# Nanobody substitutions against the arabinose operon regulatory protein

One helical serine stands out at this site on the arabinose operon regulatory protein from Bacillota: its backbone hydrogen-bonds to both side-chain and main-chain atoms of the starting nanobody. All structures and outcomes described here are computed, and none is measured.

Target sequence: MNINQETLEKISKMSGTKLKNLFKEKYGQSITEYTQRKRMNVAETLLLNTELPIKEIAESVGYTSHSKFSIYYKRYKGKLPSEVRSLACEHHNLNCDCCD

Starting nanobody: QVQLVESGGGLVQAGGSLRLSCAASGLTSILLIMAWFRRAPGKEREFVAAINSFYEKIYYADSVKGRFTISRDHAKNTVSLQMNSLRPEDTAVYYCAADPSIRIDHLINMRYTIYWGQGTRVTVSA

Co-folded model of the target and the binder:
Amino acid sequence: MNINQETLEKISKMSGTKLKNLFKEKYGQSITEYTQRKRMNVAETLLLNTELPIKEIAESVGYTSHSKFSIYYKRYKGKLPSEVRSLACEHHNLNCDCCD
Amino acid sequence: QVQLVESGGGLVQAGGSLRLSCAASGLTSILLIMAWFRRAPGKEREFVAAINSFYEKIYYADSVKGRFTISRDHAKNTVSLQMNSLRPEDTAVYYCAADPSIRIDHLINMRYTIYWGQGTRVTVSA
Repeated sequence: MNINQETLEKISKMSGTKLKNLFKEKYGQSITEYTQRKRMNVAETLLLNTELPIKEIAESVGYTSHSKFSIYYKRYKGKLPSEVRSLACEHHNLNCDCCD
Repeated sequence: QVQLVESGGGLVQAGGSLRLSCAASGLTSILLIMAWFRRAPGKEREFVAAINSFYEKIYYADSVKGRFTISRDHAKNTVSLQMNSLRPEDTAVYYCAADPSIRIDHLINMRYTIYWGQGTRVTVSA
């Protein structure tokens, strides 16, 4: 894709553009869904590989509300961030207090 | 853990050039923003340049625009700062920084956990 992420986000907020329609036909999802999925992939990497608080992860990927982040994360990943964090702690064989 | 190691500092005459390099190691996949800051003697650390790989966007402080160029090599996990037309005012310790955020304002304002290198000294003589 030759259009950068900032431009994609601007296009996603415009009504009725041919670029939105072409994107959805080519990639099988809206620009909005693509953008949110990309943010959730970043969040997942942070949840699995760091001990950053979930609130900080949410803010790092552009959410001011922890609850909105959790809802969108679950929608795209199938589990709450806290559930993923709990599994990551078990897999890393770490005694972890990261589930708040 | 993330480790950042700067190199390329030194002494240079005004009008000259230097290229700084920052090698990242450890958990580098979370480093979405990489940046350069500098601290002149007796002053606070100030932002110089950043590259945001999520938005594919580059940022410069006004004082260095047109003279400095930031670039990133994902394969080598390095970020570089090409510094041209150097002035005595550019004399400082230059720090590599990295941030697991997609938001440039968080890095510039140093609001989140930011990974820092040890710094490399640049001296520009008159």

Residues are numbered sequentially along each chain, without an antibody scheme. The serine is target S60, and the binder's CDR3 loop covers it along with target L52, E56, E59 and V61. CDR1 lies against target V42, L46, N49 and T50, while CDR2 reaches target K38, R39 and V42 and the N-terminal stretch. Both chains happen to have a glutamate at position 56.

Round 1. What happens when I30L moves the branch point of a CDR1 side chain? Prediction: binding is reduced. Binder I30 rests against target L46 and T50, whereas the leucine variant has no reliable placement on the target. The two residues share their size and hydrophobicity, so shape probably makes the difference. The starting design is kept.

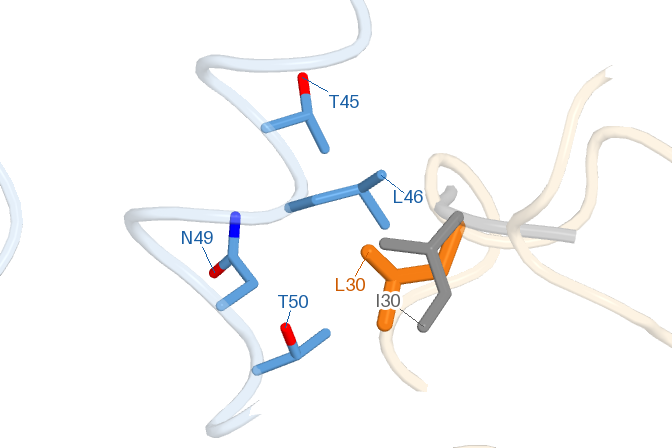
Close-up of I30L, with the old side chain in gray, the new one in orange and target T45, L46, N49 and T50 in blue. In every panel, a dashed line is a polar contact in that particular model; the text follows the consensus of the predictions, so the two can differ.

Round 2. How does T113W, a large aromatic ring in place of a small polar group in CDR3, fare? Prediction: the effect is negative. The threonine only grazes target L52 and E56, and with tryptophan the binding arrangement becomes uncertain. This edge of the interface may lack room for an indole, and T113 stays.

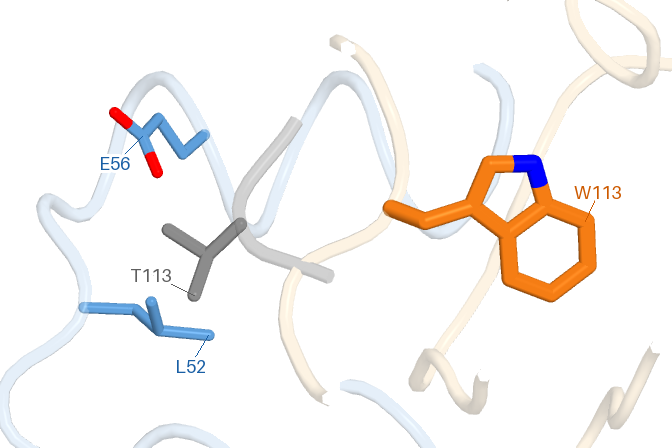
T113W laid onto the earlier design's pose, beside target L52 and E56.

Round 3. What does I102V, which shortens a CDR3 side chain by one carbon, do? Prediction: affinity decreases. Binder I102 lies against target V61 while its backbone hydrogen-bonds to that of target S60. Valine has the same backbone groups, yet the variant finds no dependable fit, suggesting that side-chain packing helps hold this bond in place. Isoleucine remains.

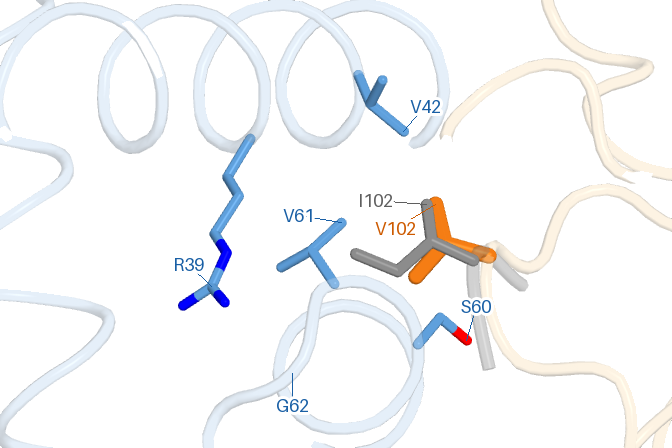
I102V among target R39, V42, S60, V61 and G62.

Round 4. And F54R, exchanging a CDR2 ring for a positive charge? Prediction: the variant is expected to be a weaker binder. The phenylalanine sits among target Q5, K38, R39 and V42, where it can cover valine and the nonpolar stems of the basic residues. Arginine leaves the complex ill defined, perhaps because it brings like charges together. F54 is retained.

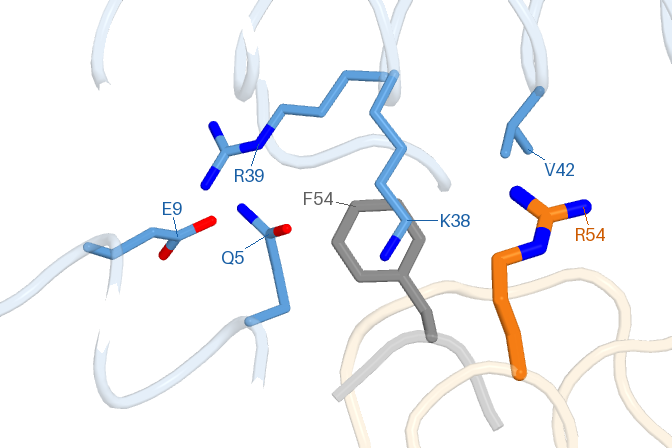
F54R superimposed on the earlier pose, with target Q5, E9, K38, R39 and V42.

Round 5. Next door in CDR2, what follows from Y55N? Prediction: the substitution is damaging. Tyrosine spreads over target Q5, E6 and E9 and hydrogen-bonds to target R39. Asparagine can also form hydrogen bonds, but it probably lacks the reach and surface of the ring, and no clear binding mode emerges. The starting design is still the best design so far.

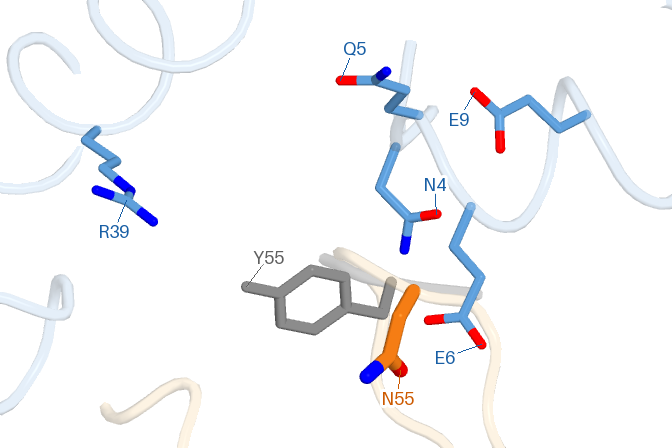
Y55N with target N4, Q5, E6, E9 and R39.

Round 6. What comes of P100F, which puts an aromatic side chain in place of a CDR3 proline? Prediction: binding is improved. Proline contacts only target L52, while phenylalanine spans target L46, L52 and S60, plausibly burying more of this largely nonpolar patch. Elsewhere, binder R111 gains a salt bridge to target E59. CDR2 gives some ground, as binder F54 loses its packing against target Q5, and binder Y55 against target Q5 and E9. P100F is carried forward in the best design so far.

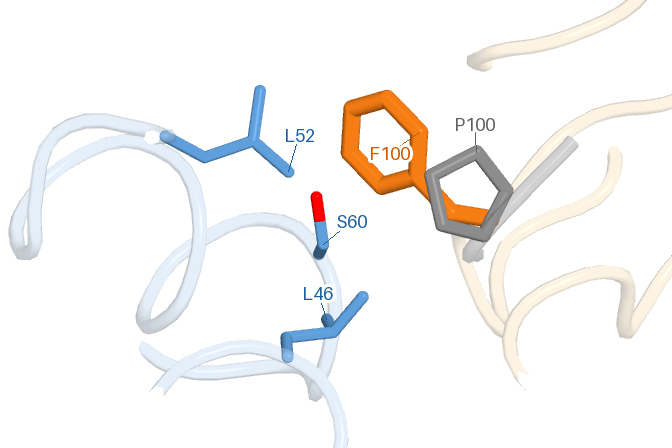
P100F beside target L46, L52 and S60.

Round 7. With F100 in place, how does the CDR1 substitution I30L behave? Prediction: affinity decreases sharply. Isoleucine still meets target L46 and T50, and the leucine variant again cannot be placed with confidence. The same direction in both backgrounds supports a preference for the branching of isoleucine, which is kept.

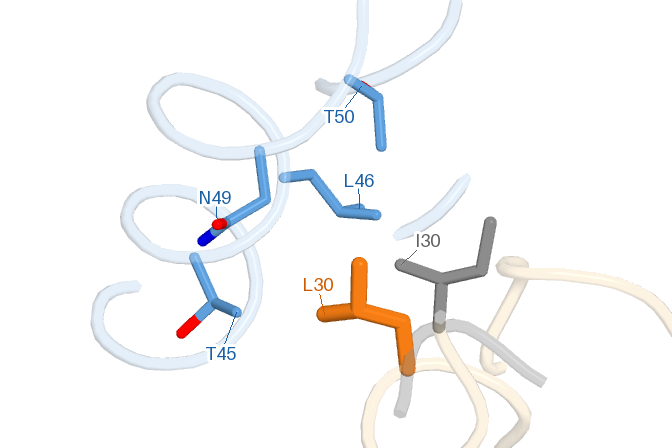
I30L near target T45, L46, N49 and T50.

Round 8. Suppose R103Y trades a CDR3 charge for a phenol ring: what then? Prediction: the effect is negative. Arginine merely brushes target E59, S60 and G62, whereas tyrosine settles against target G62 and hydrogen-bonds to target R39. These added contacts do not explain the result. One possibility is that arginine contributes a longer-range attraction to the acidic target E59. R103 stays.

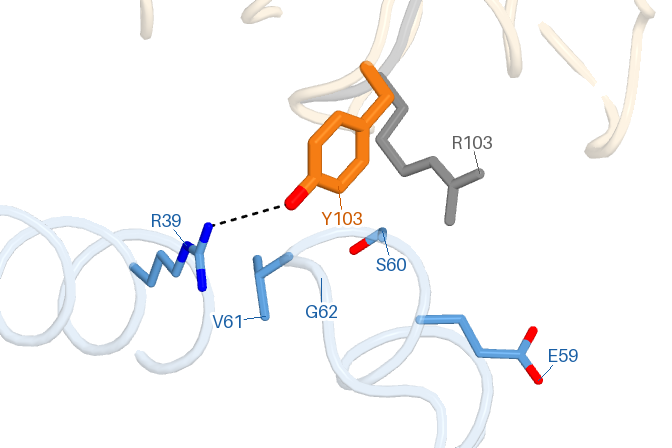
R103Y with target R39, E59, S60, V61 and G62.

Round 9. How does CDR3 respond to I102Y? Prediction: the substitution is severely damaging. Isoleucine supplies packing against target V61 beside the backbone bond to target S60, and with tyrosine no trustworthy complex forms. A long, rigid ring may be hard to accommodate where the two backbones come so close. It is not adopted.

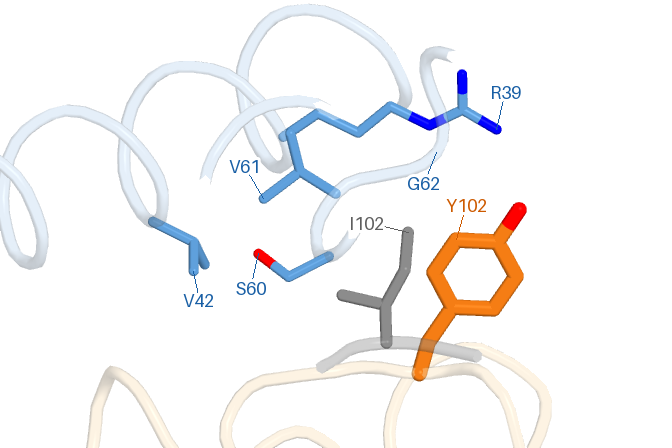
I102Y alongside target R39, V42, S60, V61 and G62.

Round 10. What about I102L, an isomer at the same position? Prediction: binding is greatly reduced. The defined fit against target S60 and V61 gives way to an uncertain one. Smaller, larger and equal-sized replacements all fall short, so this position appears to depend on the particular shape of isoleucine, which remains.

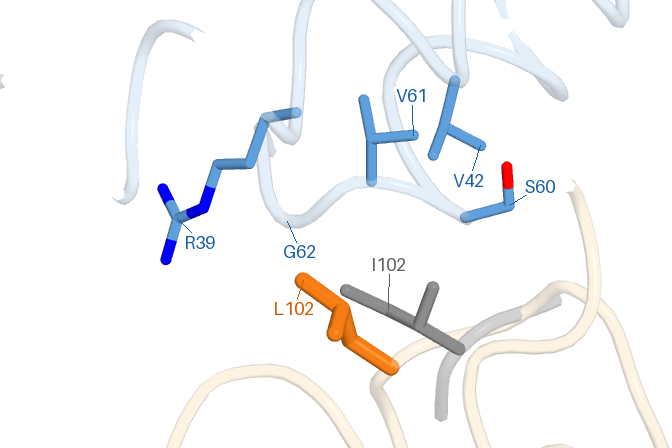
I102L shown with target R39, V42, S60, V61 and G62.

Round 11. Back in CDR2, what is the effect of Y55T, which puts a hydroxyl on a short side chain? Prediction: the variant is expected to be a much weaker binder. In the best design so far, Y55 only skims target R39, yet the threonine variant has no settled position. So light a contact hardly accounts for the loss, and the ring may instead support the shape of the loop. Tyrosine is kept.

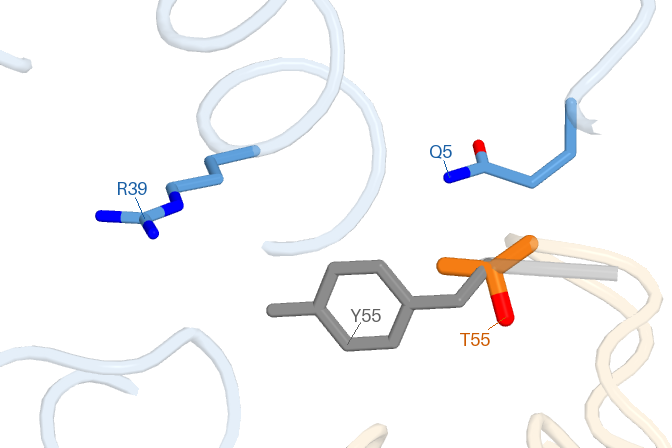
T55 from Y55T laid onto the earlier pose, near target Q5 and R39.

Round 12. What does E56V, from acidic to nonpolar in the binder's CDR2, bring? Prediction: the effect is strongly negative. Binder E56 has no persistent target partner at this stage, so direct contacts cannot explain why the valine variant lacks a reliable fit. A branched hydrophobic residue might alter the loop or sit poorly in solvent. The glutamate stays.

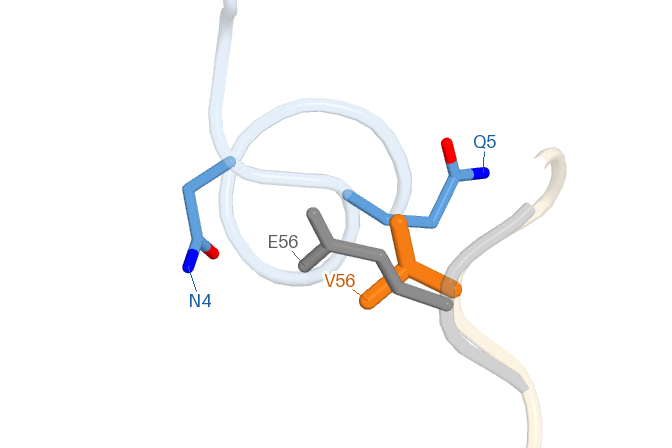
Binder E56V overlaid on the earlier pose, with target N4 and Q5.

Round 13. How does Y112H, one ring for another in CDR3, turn out? Prediction: it is tolerated, with binding essentially unchanged. Tyrosine lies against target E56 and E59 and hydrogen-bonds to the latter, while histidine makes only glancing contact with target E56 and S60. The hydrogen bond seems to add little net benefit, perhaps because water can satisfy the glutamate too. With no gain, Y112 is retained.

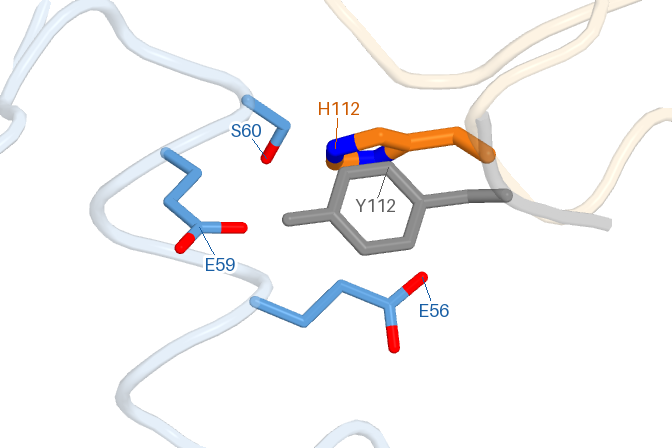
Y112H next to target E56, E59 and S60.

Round 14. What happens with K57H, a shorter and mostly neutral side chain in CDR2? Prediction: affinity decreases. Binder K57 forms a salt bridge with target E6 in the starting design, but in the present background neither lysine nor histidine holds a lasting contact. The contacts leave the cause open, though a loss of positive charge near the target's acidic residues could matter. Lysine remains.

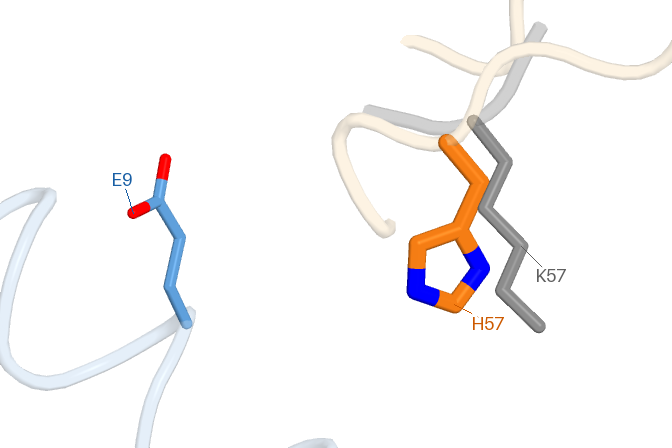
K57H with target E9.

Round 15. How does F100I, aliphatic in place of aromatic in CDR3, compare? Prediction: binding is markedly reduced. Phenylalanine bridges target L46, L52 and S60, and the isoleucine variant yields no convincing arrangement. Since phenylalanine outperforms both proline and isoleucine, its reach and flat face probably matter beyond hydrophobicity alone. F100 is kept.

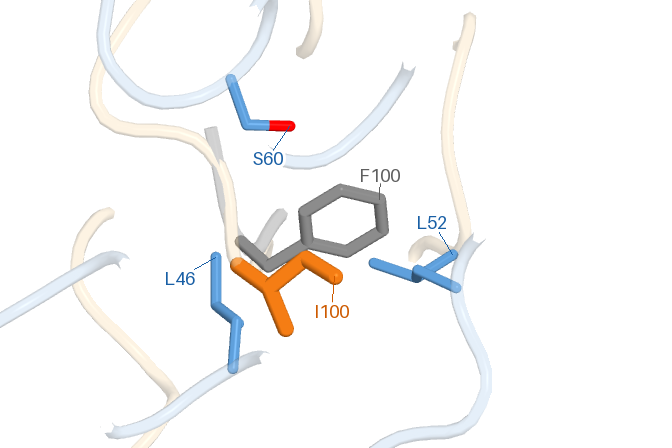
F100I against target L46, L52 and S60.

Round 16. In CDR1, what results from L32Y? Prediction: the substitution is highly damaging. Leucine touches target V42, and with tyrosine the nanobody's position becomes doubtful. Binder F54 also leans on that valine, so there may be too little space for another ring. The best design so far is unchanged.

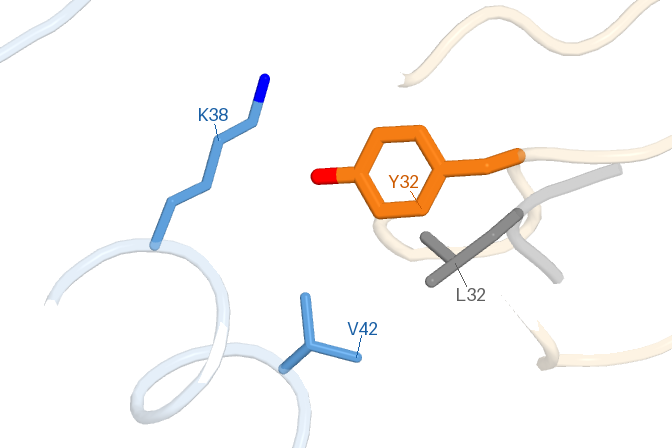
L32Y near target K38 and V42.

Round 17. What does S29P do in the same loop? Prediction: affinity decreases steeply. Serine makes only faint contact with target T45, and the proline variant has no well-defined binding mode. Proline restricts the backbone and removes its amide hydrogen, so it may distort the loop that presents binder L27 and I30. S29 stays.

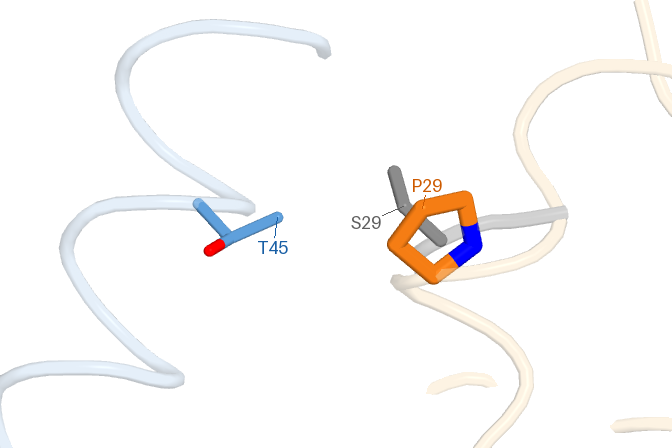
S29P placed on the earlier design's pose, beside target T45.

Round 18. What if Y55F keeps the CDR2 ring and removes its hydroxyl? Prediction: the variant is expected to be a weaker binder. The light touch of tyrosine on target R39 disappears, and phenylalanine finds no stable partner. Taken with asparagine and threonine, this suggests that both the ring and its hydroxyl contribute. Y55 is retained.

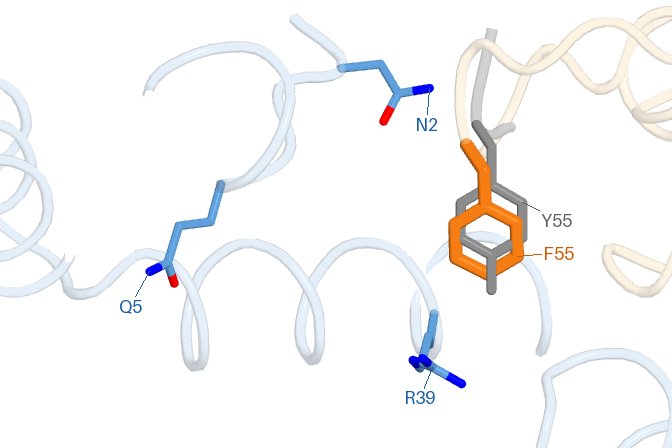
Y55F with target N2, Q5 and R39.

Round 19. How does L32Q, a polar amide in place of a nonpolar CDR1 side chain, fare? Prediction: it is strongly advantageous. Glutamine rests against target V42 just as leucine does, so that contact does not explain the gain. Its slender, flexible stem may fit where leucine's fork or tyrosine's ring is less comfortable, with the amide free to meet water or nearby polar groups. L32Q is carried forward.

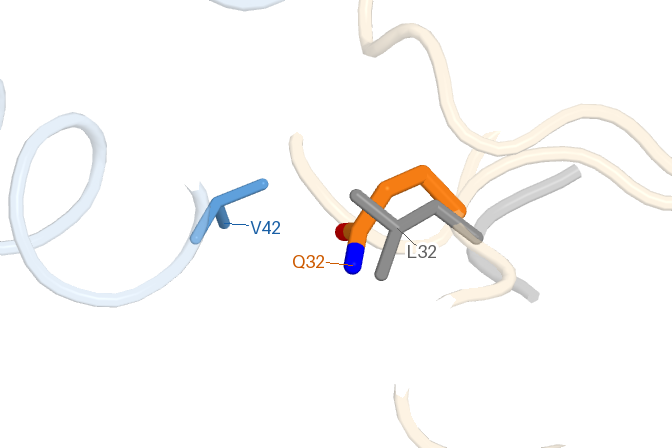
L32Q beside target V42.

The best design overall combines P100F and L32Q. It is expected to be a much stronger binder than the starting nanobody, and its interface is modelled with confidence.

Final nanobody: QVQLVESGGGLVQAGGSLRLSCAASGLTSILQIMAWFRRAPGKEREFVAAINSFYEKIYYADSVKGRFTISRDHAKNTVSLQMNSLRPEDTAVYYCAADFSIRIDHLINMRYTIYWGQGTRVTVSA

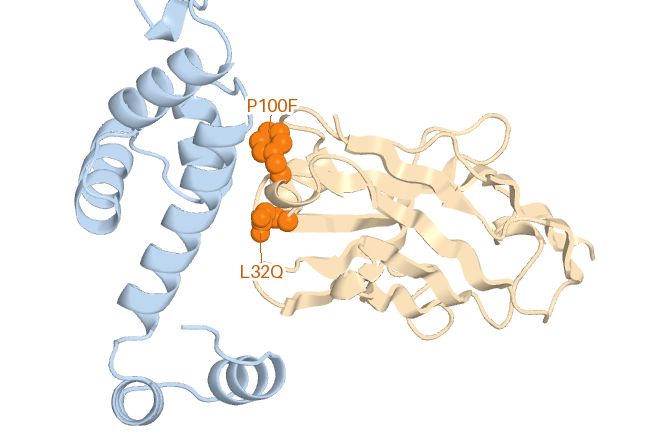
The whole final complex, with the target in pale blue, the binder in pale orange and the side chains that differ from the start as orange spheres.

What, then, does this target want from a binder? The predictions favor closely shaped packing around target S60 and the neighboring nonpolar surface. In CDR3, that means phenylalanine at binder position 100 to span target L46, L52 and S60, and isoleucine at 102 against target V61, with binder S101 and the I102 backbone hydrogen-bonding to the backbone of target S60. Binder H106, R111 and Y112 gather around target E59, where R111 supplies a complementary charge and histidine serves about as well as tyrosine at 112.

In CDR1, the predictions favor isoleucine at 30 against target L46 and T50 and glutamine at 32 against target V42, while binder L27 rests on target N49. In CDR2 they favor phenylalanine at 54, which in the final design covers target K38, R39 and V42 and makes a backbone hydrogen bond to K38. They also favor keeping binder S29, Y55, E56, K57 and R103, although these make little direct contact beyond binder E56 resting on target Q5.

The changes to avoid, on these predictions, are reshaping either interface isoleucine, replacing the ring at 100 with isoleucine, placing bulky rings at binder positions 32, 102, 103 or 113, setting arginine at 54 against the target's basic residues, and putting proline at 29.